# A nanobody on the helices of a DUF3408 protein

The target is a DUF3408 domain-containing protein from Bacteroidales, possibly just one domain of it: MKTEPKATRSKTKKIKNSSDYREVFLTNTQASNRSHVYIDREIVDCIKRYLPIIAPGVSVSGYLSNIFKDHIQCHWNKIHELYINESVKPLKRM

The starting binder is a nanobody of 116 residues: QVQLVESGGGLVRTGGSLRLSCAASGSTSGIRYFKWYRQAPGLQREWIATIPRYSPIDYASSVEGRFTGSRENEETVYLYLNNLEPEDTAVYYCEVGVGLDAESYWGQGTQVTVSS

Here is the predicted structure of the unmutated complex.
């Protein structure tokens, strides 16, 4: 048990969680070959309010790309399962 | 740079339950997800569940409703195996993805044997 004057919480390891979010989502990513999609304005407006504050060097498009990359990487097995299951279904006639 | 140890396997009867653990050590600060797989003798490794850091848990359709994943902390996850059947007999493996490229690290596996 550590002395009270040093007062480090025994859980100082938990501080590292915030830097993991930055490493994954708040890195500056530049892509030269990009595509357009429509996203609800409310969502984009929300991002435009906070992103310049927490990560001034990261563009909205870069931030969204990081989020979508993380989603695809983490959920690939499920996405693949869904793809296989649907691709074998017969085409329905009206 | 990351080491994984699975544990909690064993012999159970049909209908029984087990809790598997996966504990990571080493350079664990960049862990993005834990995944569970299993491999029965003579078969290919089968994906079971993904426990991401920032999003909901995914389950393979074959185990959904019977198996439940949970995250204890940044370095340890569980897989609760319920209503076990002999077909669930396999070595269960844990994988972590670390860093931006989701570099893979694997454990040694833990044996689950379900008797009739």
């Amino acid at each position: 048990m550590k002395t009270e004057p040093k007062a480090t919480r025994s859980k100082t390891k938990k501080i590292k969680n915030s830097s993991d979010y930055r490493e994954v989502f708040l890195t500056n990513t530049q892509a030269s070959n990009r595509s357009h999609v429509y996203i609800d304005r409310e969502i984009v407006d929300c991002i435009k309010r906070y992103l310049p504050i927490i990560a001034p060097g990261v563009s909205v498009s870069g931030y969204l790309s990081n989020i979508f990359k993380d989603h695809i990487q983490c959920h690939w097995n499920k996405i693949h399962e869904l793809y296989i299951n649907e691709s074998v279904k017969p085409l329905k006639r009206m | 740079q990351v080491q994984l140890v699975e544990s909690g396997g064993g012999l159970v009867r049909t209908g029984g339950s087990l809790r598997l653990s996966c504990a990571a050590s080493g350079s664990t600060s960049g862990i993005r997800y834990f995944k569970w797989y299993r491999q029965a003798p003579g078969l290919q490794r089968e994906w079971i569940a993904t426990i991401p850091r920032y999003s909901p848990i995914d389950y393979a359709s074959s185990v959904e409703g019977r198996f439940t994943g949970s995250r204890e902390n940044e370095e340890t996850v569980y897989l609760y195996l319920n209503n076990l059947e002999p077909e669930d007999t396999a070595v269960y493996y844990c994988e972590v993805g670390v860093g931006l490229d989701a570099e893979s690290y694997w454990g040694q596996g833990t044996q689950v044997t379900v008797s009739s």

The site is helical and joins two stretches of the target, roughly D20 to F25 and N66 to E81. Acidic and basic side chains surround less polar ones such as Y21, V24, F25 and C74. The nanobody meets them with all three CDR loops and part of its framework. Numbering is sequential along each chain and follows no antibody scheme.

The structures here are models, so every effect on binding is a prediction, not a measurement. Each trial is compared with the baseline, the best design up to that point.

## CDR1 and CDR2 along the helices

Trial 1 changes Y to V at position 33, in CDR1, and is predicted to diminish binding. The binder's Y33 rests against the target's C74, whereas the valine variant finds no reliable pose. Valine is much shorter and may fail to fill the space the ring occupies.

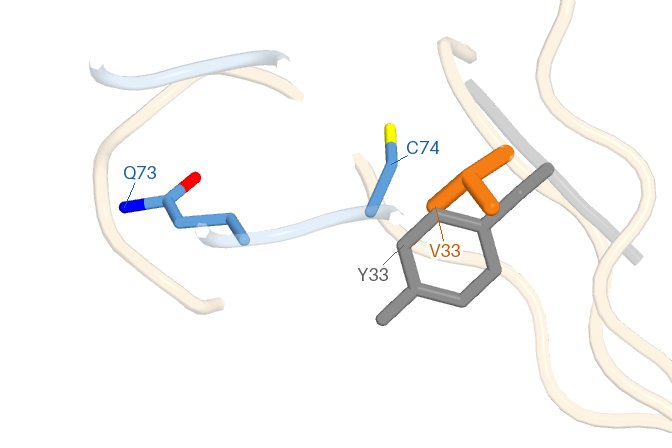
Y to V at position 33 beside the target's Q73 and C74, with the old side chain gray, the new one orange and target residues blue. Throughout, dashed lines are the polar contacts of just the one model drawn; the text goes by what most predictions agree on, which may be fewer bonds.

Trial 2 swaps S to Q at position 29, also in CDR1, and predicted affinity stays about level. Serine only grazes the target's D20, and glutamine does the same. The longer side chain apparently finds nothing more to hold.

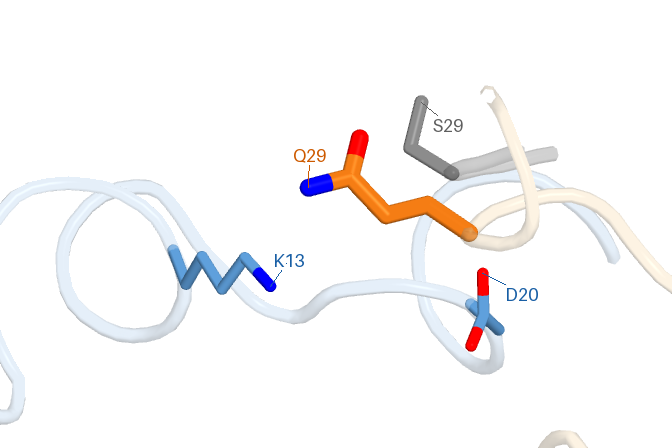
S to Q at position 29, with the target's K13 and D20.

Trial 3, T to Q at position 50 in CDR2, is inferior by the score. Threonine brushes the target's C74 and N77, while with glutamine the complex cannot be modeled with confidence. A long polar side chain may be hard to accommodate here.

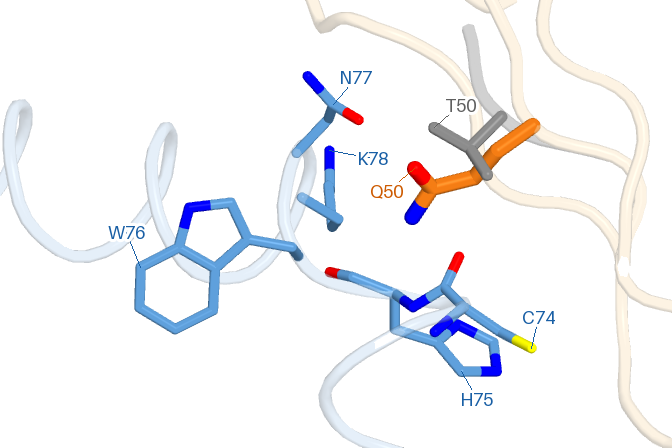
T to Q at position 50, with the target's C74, N77 and K78.

Trial 4 pairs Y to I at position 33 with R to T at position 53, and predicted affinity is far lower. Besides the Y33 contact with C74, the pair gives up an arginine in CDR2 that hydrogen bonds to the target's N17 and makes a salt bridge with its D20. Threonine has neither that reach nor that charge. No dependable pose emerges, and either mutation could be responsible.

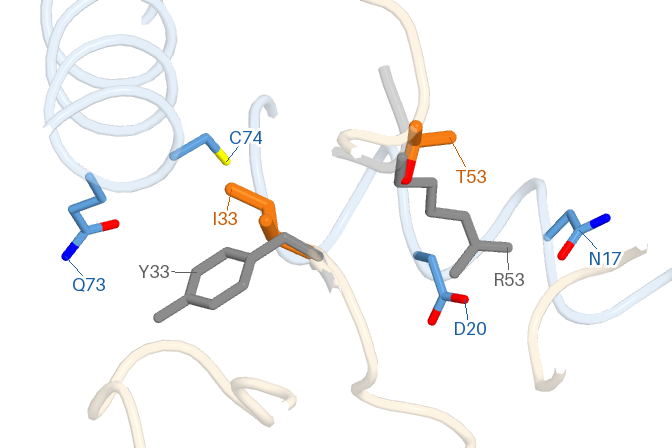
Y to I at position 33 and R to T at position 53, laid onto the baseline pose near the target's N17, D20 and C74.

Trial 5 combines P to S at position 52 with Y to Q at position 54, which is predicted to destabilize the complex. In CDR2, P52 sits against the target's C74, and Y54 lies on its Y21 and F25 while hydrogen bonding to the Y21 backbone. The variant's placement is uncertain. Both replacements trade a ring for a polar group, so lost nonpolar packing is a plausible cause.

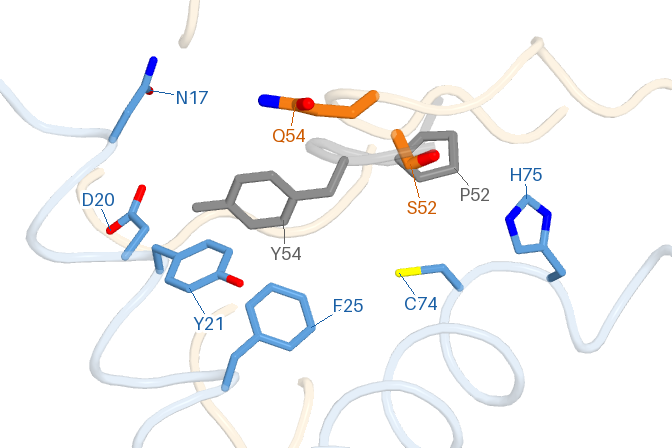
P to S at position 52 and Y to Q at position 54, with the target's Y21, F25 and C74.

Trial 6 makes D to Q at position 58 and Y to W at position 59, and is far inferior by the score. At this end of CDR2, D58 hydrogen bonds to the target's H75 and leans on H75 and K78, while the Y59 backbone bonds to K78. The variant has no trustworthy pose. Losing a negative charge near a lysine could hurt, as could the bulk of tryptophan.

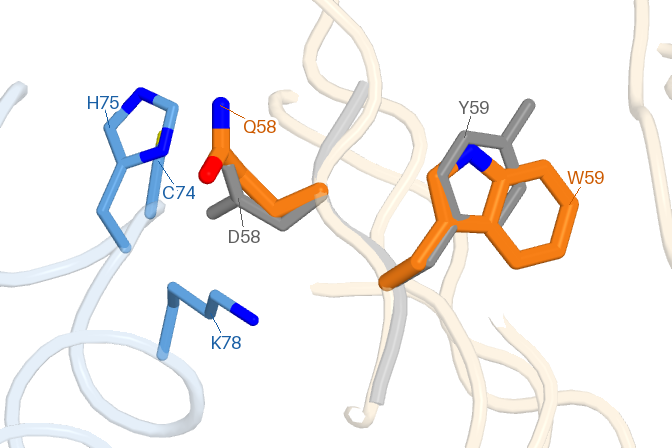
D to Q at position 58 and Y to W at position 59, laid onto the baseline pose near the target's H75 and K78.

## Around the target's Q73 and C74

Trial 7 tries L to I at position 100, in CDR3, with little change in predicted affinity. The leucine's backbone hydrogen bonds to the target's Q73, whereas isoleucine only skims K69 and Q73. That bond seems dispensable, at least with a similar hydrophobic residue in place.

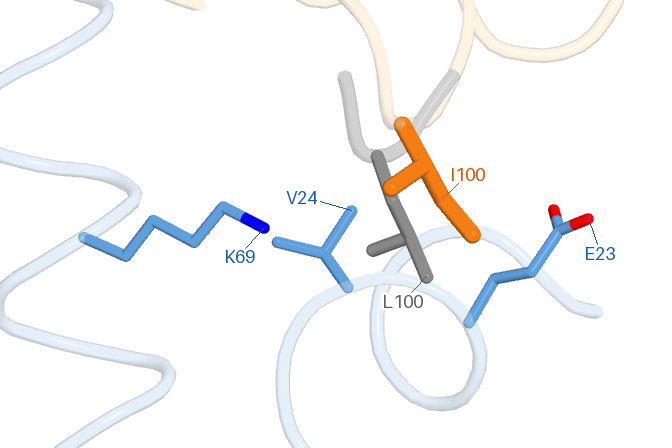
L to I at position 100, with the target's E23, V24 and K69.

Trial 8 changes T to V at position 50 and is predicted to boost binding. Valine has threonine's shape with a methyl in place of the hydroxyl, and a glancing contact becomes real packing on the target's C74. The binder's K35 also settles against C74 and bonds to the Q73 backbone, and its R32 packs against Q73, though D58 lets go of H75. Taken with the glutamine result, this suggests a spot suited to a compact nonpolar residue. V50 joins the baseline.

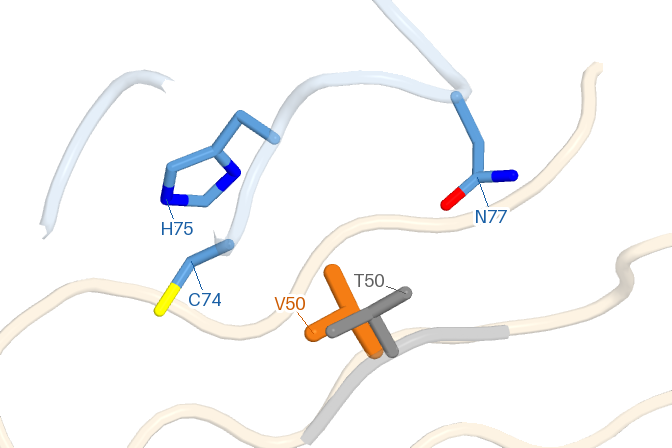
T to V at position 50, with the target's C74, H75 and N77.

In trial 9, R to N at position 32 is predicted to diminish binding sharply. This CDR1 arginine lies against the target's V24 and Q73, hydrogen bonds to Q73 and makes a salt bridge with D70. The asparagine variant cannot be placed reliably. Short and polar, asparagine is probably a poor cover for V24, and it also lacks the charge.

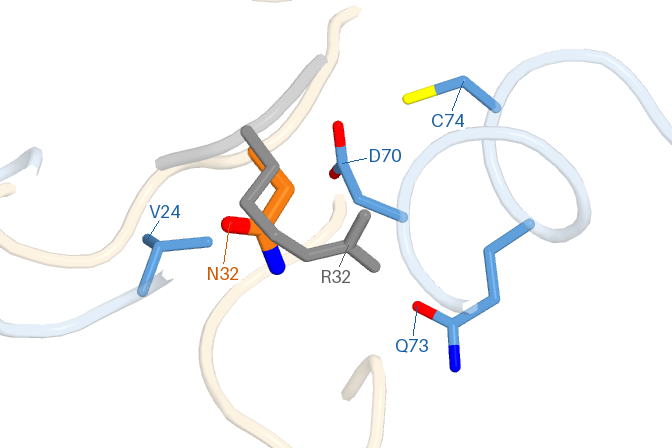
R to N at position 32, laid onto the baseline pose near the target's V24, D70 and Q73.

Trial 10 brings P to E at position 52 and Y to S at position 54, and predicted affinity is much lower. The rings that met the target's C74, Y21 and F25 are gone again, and no convincing pose remains. Serine is too small to replace tyrosine's surface, and glutamate may put a charge near the target's D70. Their effects cannot be separated.

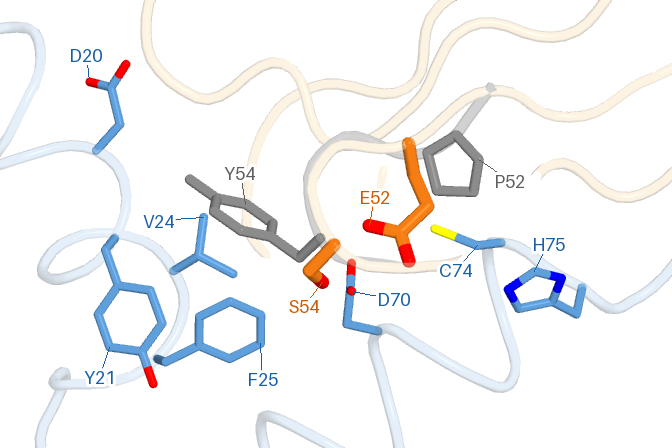
P to E at position 52 and Y to S at position 54, laid onto the baseline pose near the target's Y21, F25, D70 and C74.

Trial 11, Y to L at position 33, is predicted to destabilize the complex severely. The tyrosine's contact with the target's C74 gives way to an uncertain pose. Valine and leucine have each fallen short alone, and isoleucine in a pair, so hydrophobicity seems insufficient. The flat ring or its hydroxyl may be what matters.

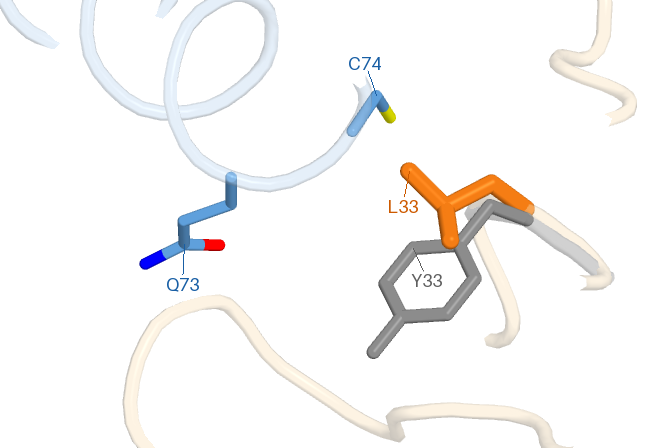
Y to L at position 33, laid onto the baseline pose near the target's Q73 and C74.

## The target's helix from D20 to F25

Trial 12 couples S to G at position 29 with Y to V at position 54, and is far inferior by the score. In the current baseline, S29 hydrogen bonds to the target's E23. Glycine cannot make that side-chain bond, and valine is unlikely to span Y21 and F25 as tyrosine does. The model offers no firm pose to show which loss counts more.

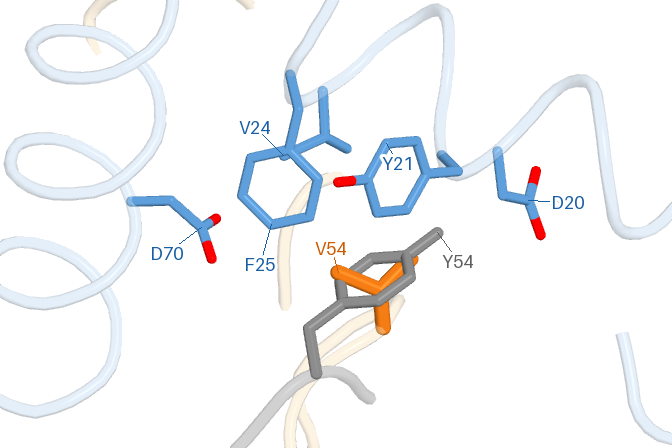
Y to V at position 54, with the target's Y21, V24 and F25.

With G to V at position 30 in trial 13, predicted affinity is higher. Glycine hardly reaches the target's E23, but valine nestles against D20, E23 and V24. It probably fills a gap, covering V24 and the carbon portions of the acidic side chains. Elsewhere the binder's K35 shifts its packing from C74 to N77, R32 eases off Q73 and L100 leaves V24. V30 is carried forward.

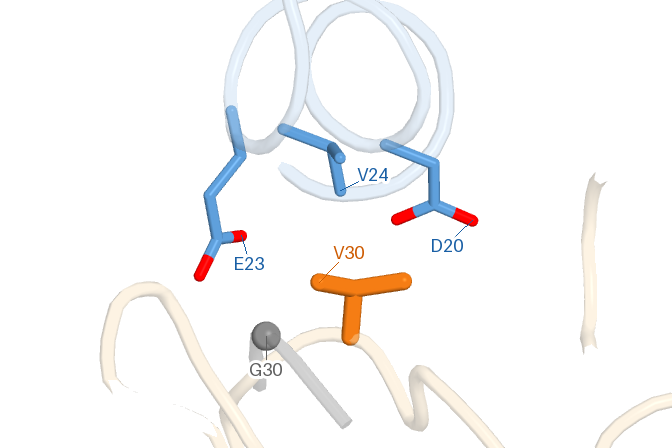
G to V at position 30, with the target's D20, E23 and V24.

Trial 14 makes S to V at position 29 and R to L at position 32, and comes out about even by the score. Position 29 grazes the target's E23 either way. Leucine keeps the packing on V24 but gives up the D70 salt bridge and the Q73 hydrogen bond. New packing by the binder's L100 on V24, N66 and K69 may compensate, although D58 slips off K78. The baseline stands.

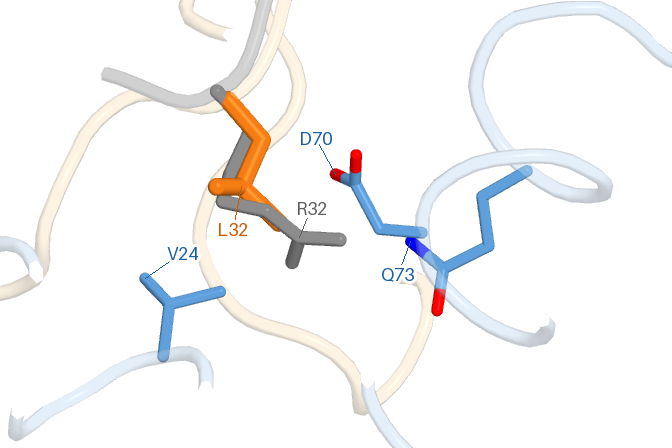
R to L at position 32, with the target's V24, D70 and Q73.

Trial 15 joins R to A at position 32 with Y to K at position 54, and is predicted to diminish binding greatly. Both original residues now lie on the target's V24, with Y54 also covering Y21 and F25. Alanine offers little surface, and lysine brings a charge to a nonpolar patch. Either could explain why the variant finds no settled position.

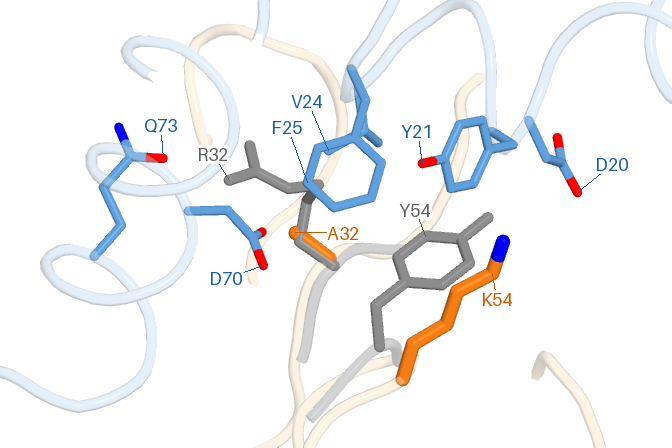
R to A at position 32 and Y to K at position 54, laid onto the baseline pose near the target's Y21, V24, F25 and D70.

Trial 16 tests R to L at position 32 alone, and predicted affinity is essentially unchanged. Leucine again holds the target's V24 without arginine's polar bonds, while the binder's L100 and A102 pick up contacts with Q73 and its K35 returns to C74. Since leucine is tolerated and asparagine is not, nonpolar bulk probably matters more here than charge. The baseline keeps R32.

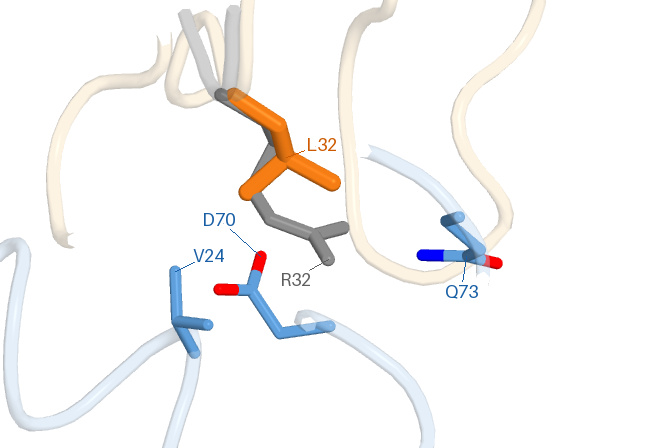
R to L at position 32 as a single mutation, with the target's V24, D70 and Q73.

## CDR3 and the loops facing the target's D20

Trial 17 combines R to K at position 53 with G to S at position 99, and is predicted to stabilize the complex. Lysine preserves the packing and salt bridge with the target's D20. In CDR3, position 99 trades a faint contact with E23 for one with Q73. The binder's K35 and V50 regain packing on C74, K35 stops packing on N77, and L100 reaches N66. A subtle reseating may explain the gain, but neither mutation can claim it alone. Both enter the baseline.

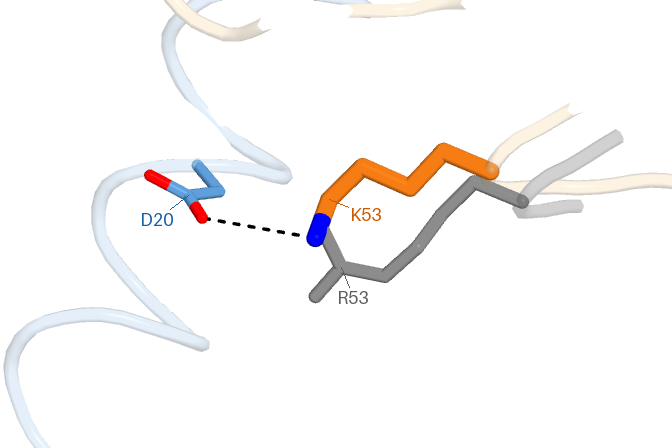
R to K at position 53, with the target's D20.

Trial 18 makes R to M at position 32 and L to H at position 100, and predicted affinity is far lower. R32 has its contacts with the target's V24, D70 and Q73, and L100 now lies along N66, K69 and D70, with a backbone bond to Q73. The variant yields no credible pose. Because leucine is tolerated at 32, the more polar histidine is a reasonable suspect, but methionine is not cleared.

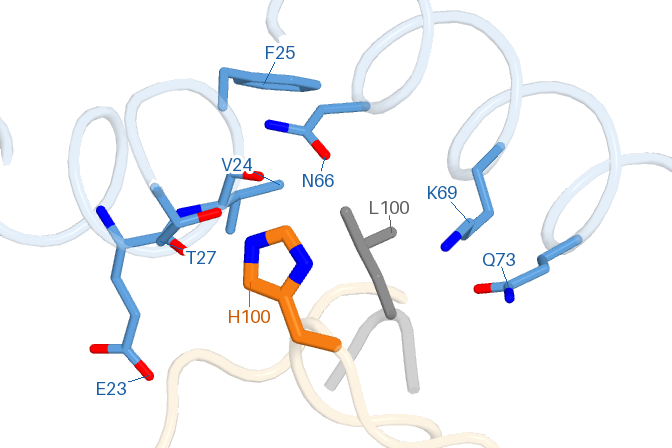
L to H at position 100, laid onto the baseline pose near the target's V24, N66, K69 and Q73.

Trial 19 pairs V to S at position 30 with D to G at position 101, and is far inferior by the score. V30 packs against the target's D20, E23 and V24 and bonds to E23 through its backbone, whereas serine just grazes E23. In CDR3, D101 has no steady contact, and glycine only brushes Q73. The binder's V50 and K53 lose their packing on C74 and D20, though L100 gains V24. The result fits the value of valine seen in trial 13, but a looser CDR3 could contribute.

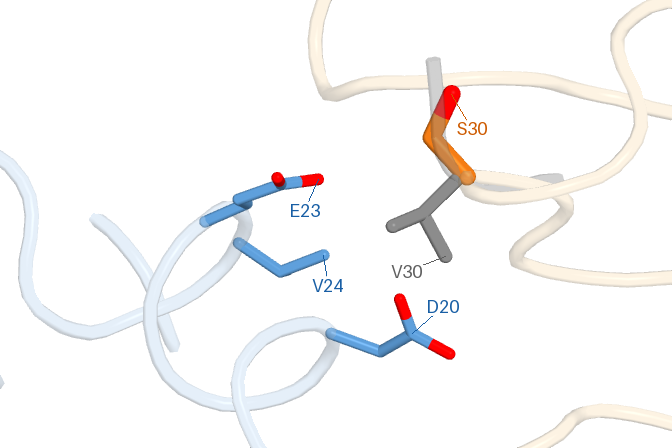
V to S at position 30, with the target's D20, E23 and V24.

## What this target wants

The best design comes from trial 17. It carries G to V at position 30, T to V at position 50, R to K at position 53 and G to S at position 99. It is far superior to the start by the score, and its interface is modeled with confidence.

Its sequence is: QVQLVESGGGLVRTGGSLRLSCAASGSTSVIRYFKWYRQAPGLQREWIAVIPKYSPIDYASSVEGRFTGSRENEETVYLYLNNLEPEDTAVYYCEVGVSLDAESYWGQGTQVTVSS

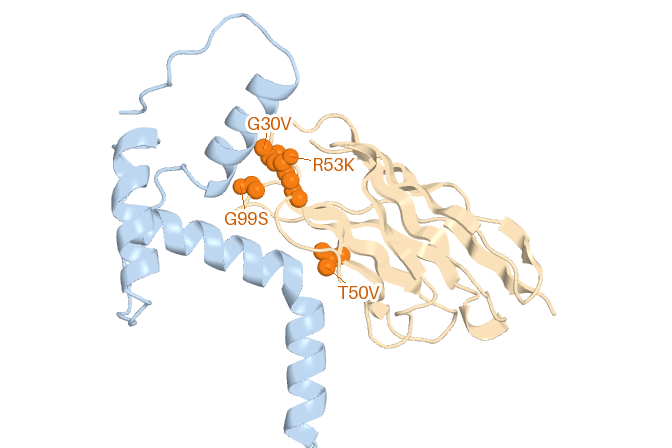
The whole final complex, with the target pale blue, the binder pale orange and side chains that differ from the start as orange spheres.

The predictions favor close nonpolar packing on two patches. Around the target's C74, they favor tyrosine at binder position 33 and a compact valine at 50, with P52 alongside. Around the target's V24, they favor valine at 30 and a substantial side chain at 32, either arginine or leucine. Y54 covers the target's Y21, V24 and F25, and every variant lacking it fares worse, although each also carries another mutation.

Polar contacts border these patches in the model. A positive residue at binder position 53 pairs with the target's D20, K35 bonds to Q73 and N77, S55 to H75, and S61 to E81, while D58 and Y59 meet K78. Position 100 accepts leucine or isoleucine, and position 29 appears forgiving.

The predictions argue against aliphatic replacements at 33, glutamine at 50 and asparagine at 32. With less certainty, because the evidence comes from paired mutations, they also discourage serine at 30, histidine at 100, removing the charge at 53, and changes at 52, 54, 58 or 59.